Biochemist: The target is the acyl carrier protein from Nocardia tengchongensis: MIVLRDGLRDELAKVLGCPAAEVDDTATFEDLGIDSVFGVMFIQSVNRRYGLKEPLDLTERCRDLDELDRYLATRIPEASR

The starting binder is a nanobody, numbered sequentially: DVQLVESGGGLVQAGGSLGLSCAASGTIARDHMMGWYRQAPGKQREMVATSSKNRIKIYADSAKGRFTISRDNAKNTVYLQMNSLKPEDTAVYYCNYMVVDSKFGLIDYWGQGTQVTVSS

Backbone model:
């Protein structure tokens, strides 16, 4: 579970164009400046990383990394540990 | 329907600087990304820098520290300031405009390209 959160932060950092250490884990995706285009890009990168097919508009339903982490934890099999 | 007009290309000596601009017109989506890609002869088109409408800017490793992307949202125009140019930066530079389409996902629009040539 801790490994999932780090991977999500890494993909978010790539979309934001900043080092992972500079990602504000407590901000919403909207507060970070992620619009519908960047939201799709982010979820595409997450799907690719973990072998998932989650809806590309997922950042509209999961507002921050906490909500996304909790959502994906129920959907990622142990193979992605 | 979006039309993209690039300008600012040309010939420059190594170590020099050059600024590109691209204006988008037509039906401009609320959320879109604009940026710059380049293609050298015999190579695939590659991302150089891209910018969201808000504040997110992404640079290829080859561009970091030398190139700066900026936007004028009132004019739907994106700029690329290229400093410390090297011969390997020689390419056709293409303006890109990207949006979400509900049916096709991310859809790209491309300008016709502007030639940048860096001589040694």
């Amino acid at each position: 579970m801790i490994v999932l959160r780090d991977g999500l932060r890494d993909e978010l950092a790539k979309v934001l164009g900043c080092p992972a250490a500079e990602v504000d884990d407590t901000a919403t995706f909207e507060d970070l400046g992620i619009d519908s285009v960047f939201g799709v890009m982010f979820i595409q990168s997450v799907n690719r990383r973990y072998g998932l097919k989650e809806p590309l508009d997922l950042t509209e339903r999961c507002r921050d990394l906490d909500e996304l982490d909790r959502y994906l934890a129920t959907r990622i099999p142990e193979a992605s540990r | 329907d979006v039309q993209l007009v690039e300008s600012g290309g040309g010939l420059v000596q190594a170590g020099g600087s050059l600024g590109l601009s691209c204006a988008a017109s037509g039906t401009i989506a609320r959320d879109h990304m604009m940026g710059w890609y380049r293609q050298a002869p015999g190579k695939q088109r590659e991302m150089v820098a891209t910018s969201s409408k808000n504040r997110i800017k992404i640079y290829a490793d080859s561009a970091k520290g030398r190139f700066t992307i900026s936007r004028d949202n009132a004019k739907n125009t994106v700029y690329l300031q290229m400093n410390s140019l090297k011969p390997e930066d020689t390419a056709v530079y293409y303006c890109n405009y990207m949006v979400v389409d509900s049916k096709f996902g991310l859809i790209d629009y491309w300008g016709q390209g502007t030639q940048v040539t860096v001589s040694s």

Structural biologist: All structures and binding changes here are computed predictions, not laboratory measurements.

Biochemist: What's the likely effect of R55→D with I56→T in the binder's CDR2?

Structural biologist: A predicted loss in binding. R55 hydrogen-bonds to the backbone of target D31 and L32, while I56 rests against target L16, I34 and F38. The variant cannot be placed reliably. Aspartate brings negative charge toward an acidic stretch, and threonine offers less hydrophobic surface, so either could be responsible.

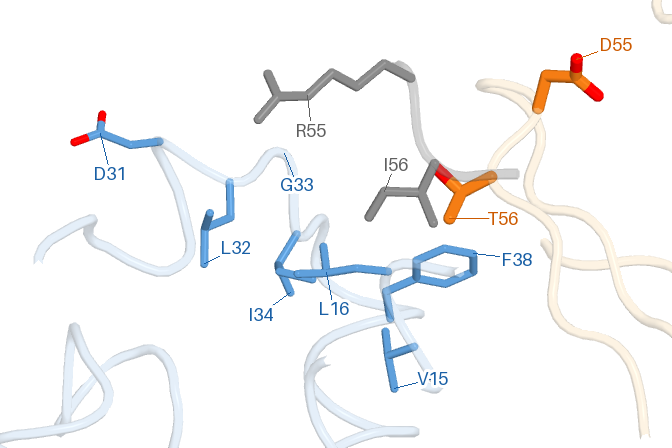
R55→D and I56→T near target L16, D31, L32, I34 and F38, with old side chains gray, new ones orange and target residues blue. Only one of the repeated predictions is pictured each time, with dashes for its possible hydrogen bonds; the text follows the consensus of the predictions, so the two can differ.

Biochemist: What would you anticipate from D31→I in CDR1?

Structural biologist: A decline in predicted binding. Binder D31 sits close to the like-charged target D35, but it also hydrogen-bonds to the side chain and backbone of target S36. Isoleucine cannot make those side-chain bonds, and the pose becomes uncertain. They seem to matter more than relieving the repulsion.

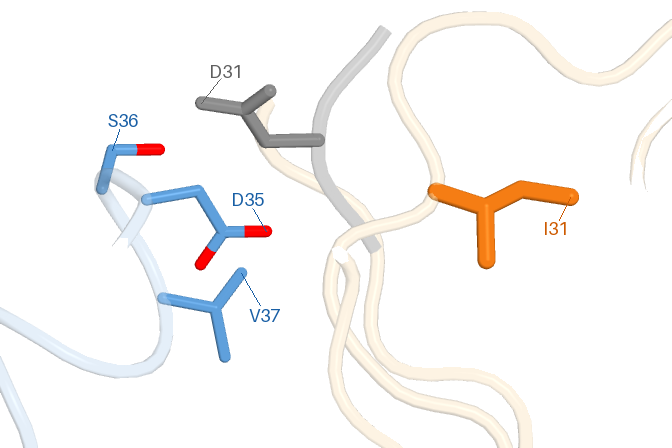
D31→I, overlaid on the earlier pose, beside target D35, S36 and V37.

Biochemist: Does I56→G enhance predicted affinity over the incumbent, our best design so far?

Structural biologist: No, it diminishes it, and no dependable pose emerges. Glycine removes the side chain that bridges target L16, I34 and F38, presumably leaving that hydrophobic patch uncovered and loosening the loop.

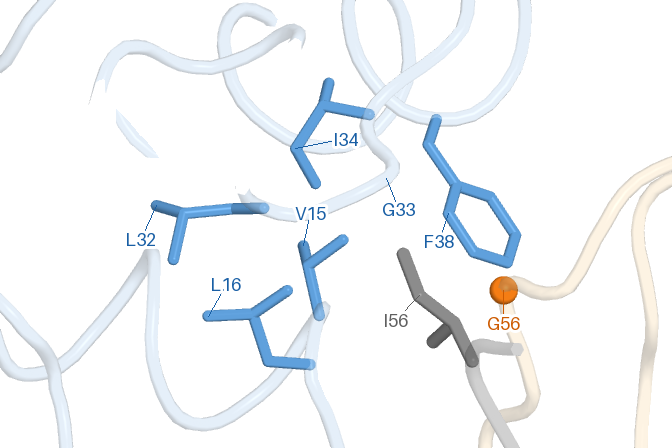
I56→G near target L16, I34 and F38.

Biochemist: What does R55→L do to binding?

Structural biologist: Nothing notable; predicted binding holds steady, and the incumbent stays. Leucine gives up the bonds to the backbone of target D31 and L32 and finds no lasting contact in return. Those bonds look dispensable, which shifts suspicion in the first step toward the threonine or the added negative charge.

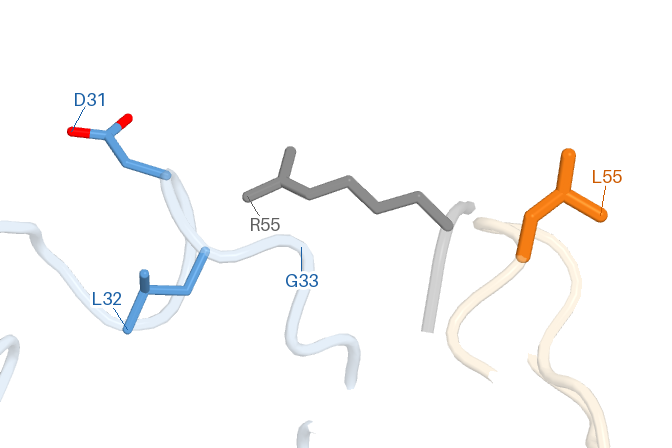
R55→L beside target D31, L32 and G33.

Biochemist: Is S52→Y in CDR2 harmful or helpful?

Structural biologist: Harmful, the prediction suggests. The small serine lies against target F38, whereas with tyrosine the binder has no clear placement. Two aromatic rings can pair well, but there is probably too little room here.

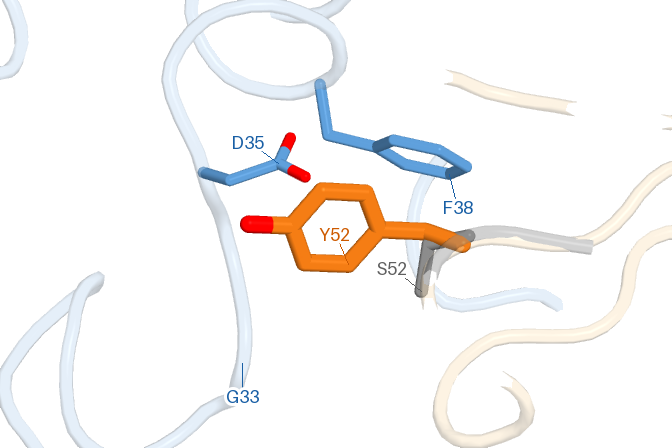
S52→Y, overlaid on the earlier pose, near target G33, D35 and F38.

Biochemist: What's the likely effect of L106→G in CDR3?

Structural biologist: Binding is predicted to weaken. The leucine leans on target V40, and with glycine the docking is unreliable. Losing that hydrophobic contact and making the loop more flexible could both contribute.

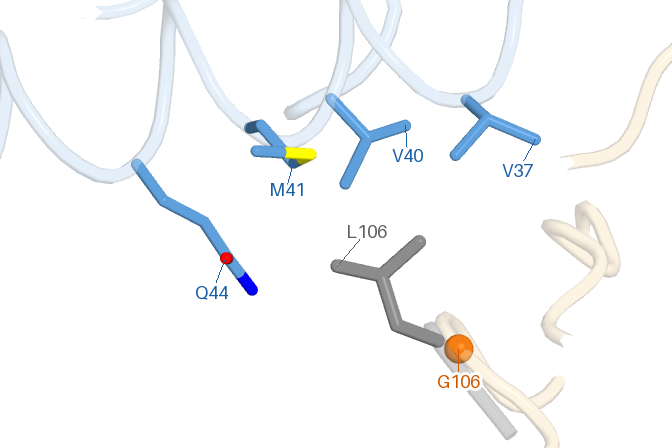
L106→G, overlaid on the earlier pose, near target V37, V40, M41 and Q44.

Biochemist: If you tried I56→N, what would you anticipate?

Structural biologist: A decline in modelled binding, with no trustworthy pose. Asparagine is close to isoleucine in size, but its amide is a poor partner for target L16, I34 and F38. This site appears to need nonpolar character as well as bulk.

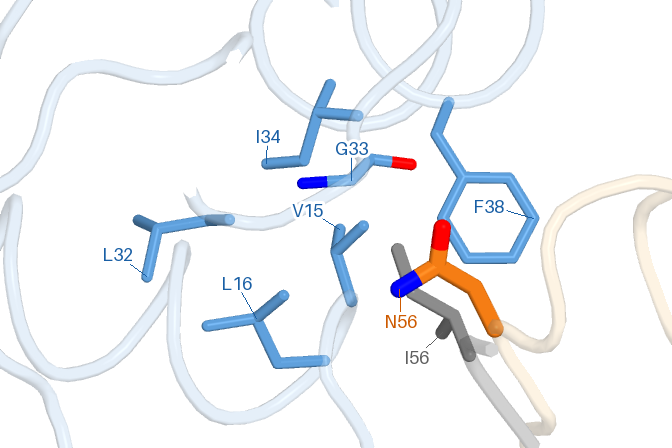
I56→N near target L16, I34 and F38.

Biochemist: Does I56→V with L106→S enhance predicted affinity?

Structural biologist: No, it is diminished, and the placement is doubtful. Valine trims a carbon from the contact with target L16, I34 and F38, while serine puts a small polar group where leucine meets target V40. With both changed, we cannot tell whether valine alone would be tolerated.

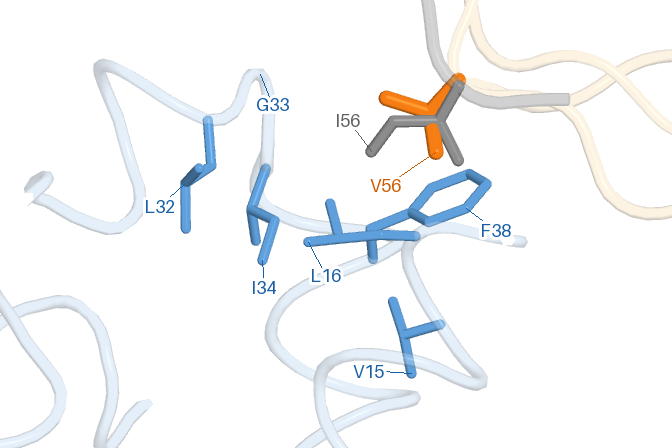
I56→V, overlaid on the earlier pose, near target L16, I34 and F38.

Biochemist: What do I56→R and V100→L together do to binding?

Structural biologist: They are predicted to weaken it, leaving the pose unresolved. Arginine brings charge to the hydrophobic patch that I56 covers. In CDR3, leucine enlarges a valine that nestles against target V37 and V40. The other losses at position 56 make arginine a plausible cause, but the leucine is untested alone.

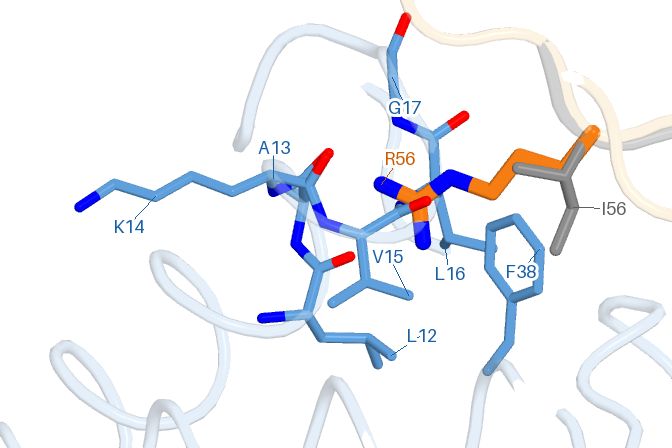
I56→R, overlaid on the earlier pose, near target V15, L16 and F38.

Biochemist: Is H32→N in CDR1 harmful or helpful?

Structural biologist: Very helpful, by prediction, and it becomes the incumbent. Histidine and asparagine both only graze target D35 and V37, so local contacts do not explain the gain. Elsewhere, binder L106 adds contacts with target M41 and Q44, and binder I58 trades target F38 for G17. The smaller residue may let the binder seat itself differently.

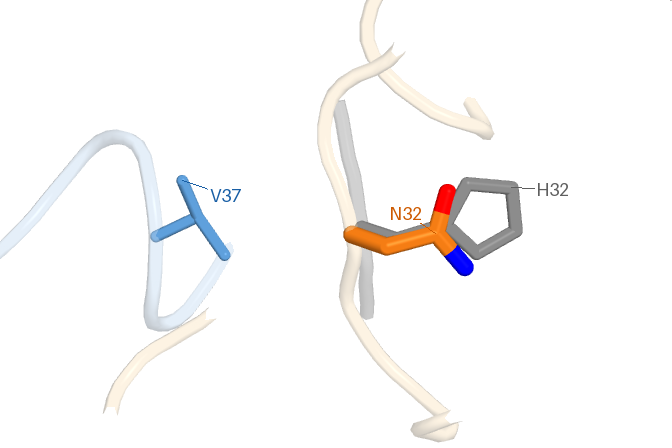
H32→N near target V37.

Biochemist: What's the likely effect of I58→V in CDR2 with K103→R in CDR3?

Structural biologist: An expected gain in binding, and both are carried forward. The shorter valine keeps the contact with target G17, while neither lysine nor arginine touches the target consistently. The contacts reveal no cause, and neither change can take the credit alone.

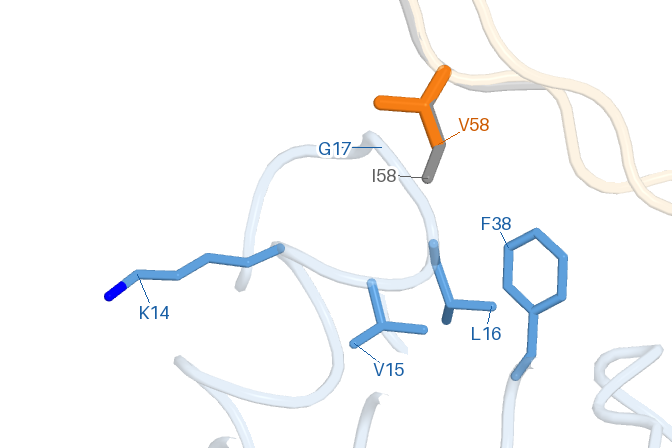
I58→V near target V15, L16, G17 and F38.

Biochemist: What would you anticipate from binder D31→L with R55→G?

Structural biologist: A steep decline in predicted binding, with no credible pose. Leucine forfeits the aspartate's hydrogen bonds to target S36, echoing the isoleucine result. Glycine removes the arginine's remaining bond, to the backbone of target D31. Leucine is tolerated at position 55, so I suspect the lost aspartate, though glycine could also unsettle CDR2.

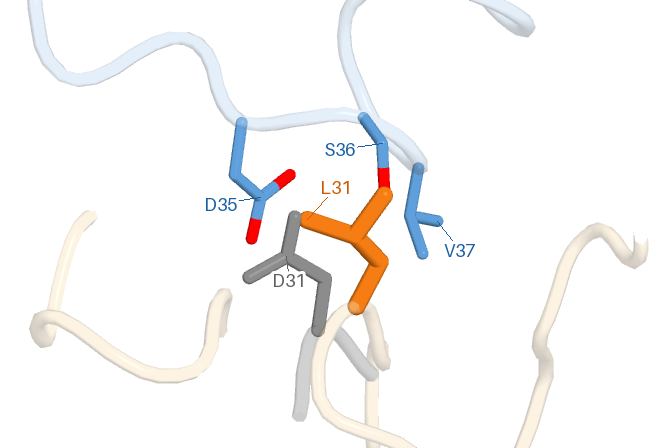
D31→L, overlaid on the earlier pose, beside target D35, S36 and V37.

Biochemist: Does M33→R in CDR1 enhance predicted affinity?

Structural biologist: Yes, and it joins the incumbent. Methionine touches target F38 and M41. Arginine keeps only F38, while binder M98 in CDR3 picks up M41. Arginine's long side chain can lie against an aromatic ring, and its charge may suit this acidic target, although no salt bridge appears.

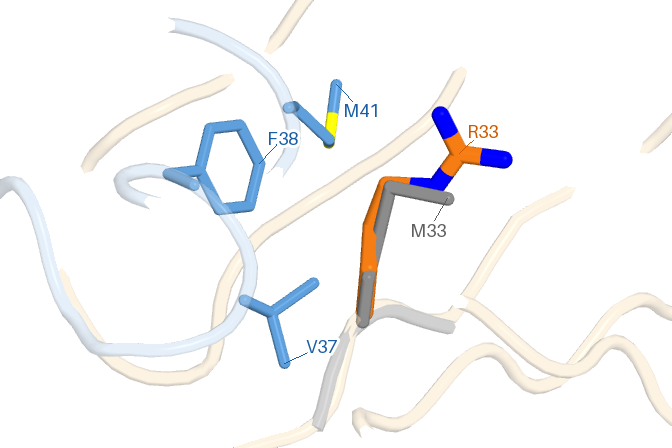
M33→R beside target V37, F38 and M41.

Biochemist: What does F104→L in CDR3 do to binding?

Structural biologist: Predicted binding barely moves, so the change is not kept. Neither side chain makes a steady contact with the target, which probably explains why the ring can go.

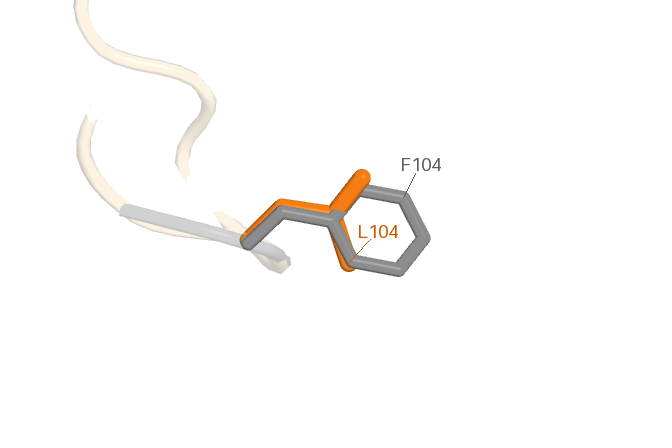
F104→L, with no target residue close enough to draw.

Biochemist: Is I56→Q harmful or helpful?

Structural biologist: Very harmful, the prediction says. In the incumbent, isoleucine contacts target G33 as well as L16, I34 and F38. Glutamine yields no convincing pose. Like asparagine, it offers an amide to a largely nonpolar surface, and its extra reach evidently does not compensate.

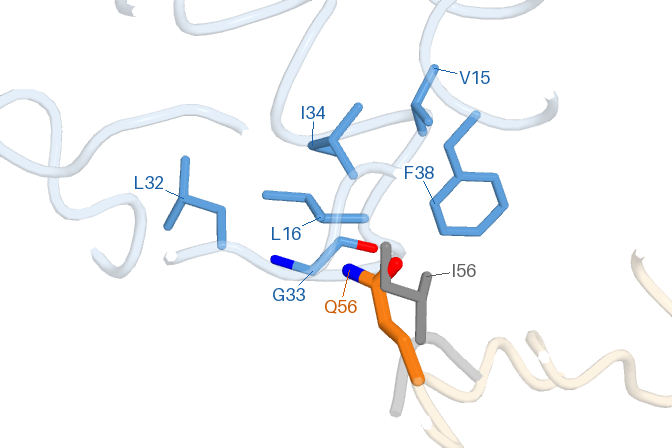
I56→Q near target L16, G33, I34 and F38.

Biochemist: What's the likely effect of V99→K in CDR3?

Structural biologist: No real change is predicted, so the incumbent stays. Both residues merely brush target V37. Binder V100 gains target S36 and binder L106 swaps target Q44 for V37, while binder N54 loses its hydrogen bond to the target G33 backbone. These shifts seem to cancel.

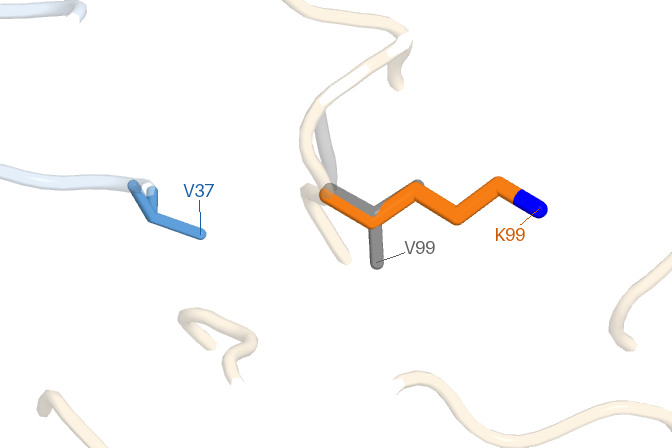
V99→K near target V37.

Biochemist: Which design is best overall?

Structural biologist: The one carrying H32→N, M33→R, I58→V and K103→R. It has a confidently modelled interface and far better predicted binding than the start: DVQLVESGGGLVQAGGSLGLSCAASGTIARDNRMGWYRQAPGKQREMVATSSKNRIKVYADSAKGRFTISRDNAKNTVYLQMNSLKPEDTAVYYCNYMVVDSRFGLIDYWGQGTQVTVSS

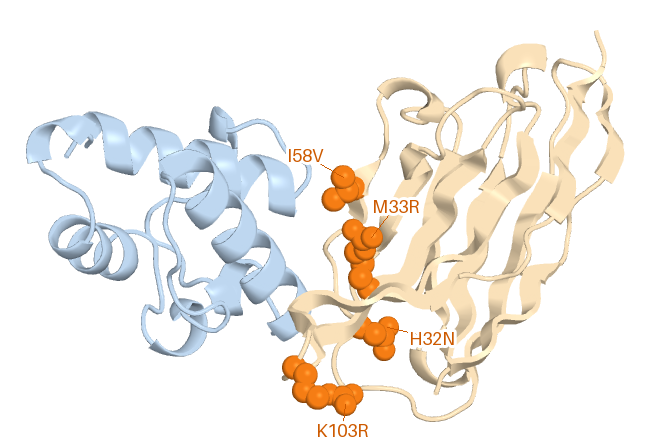
The final complex, target pale blue and binder pale orange, with changed side chains as orange spheres.

Biochemist: What does this target want from a binder?

Structural biologist: The predictions favor hydrophobic cover for two patches: binder I56 against target L16, I34 and F38, and binder V100 and L106, supported by M98, across target V37, V40 and M41. They also favor binder D31 hydrogen-bonding to target S36, a small residue at 52 and arginine at 33 beside target F38, and asparagine over histidine at 32. Binder V58 and R103 are supported only as a pair, and positions 55, 99 and 104 each tolerate a substitution. The predictions argue against glycine or polar side chains at binder position 56, aliphatic ones at 31, a bulky ring at 52, and stripping away the leucine at 106.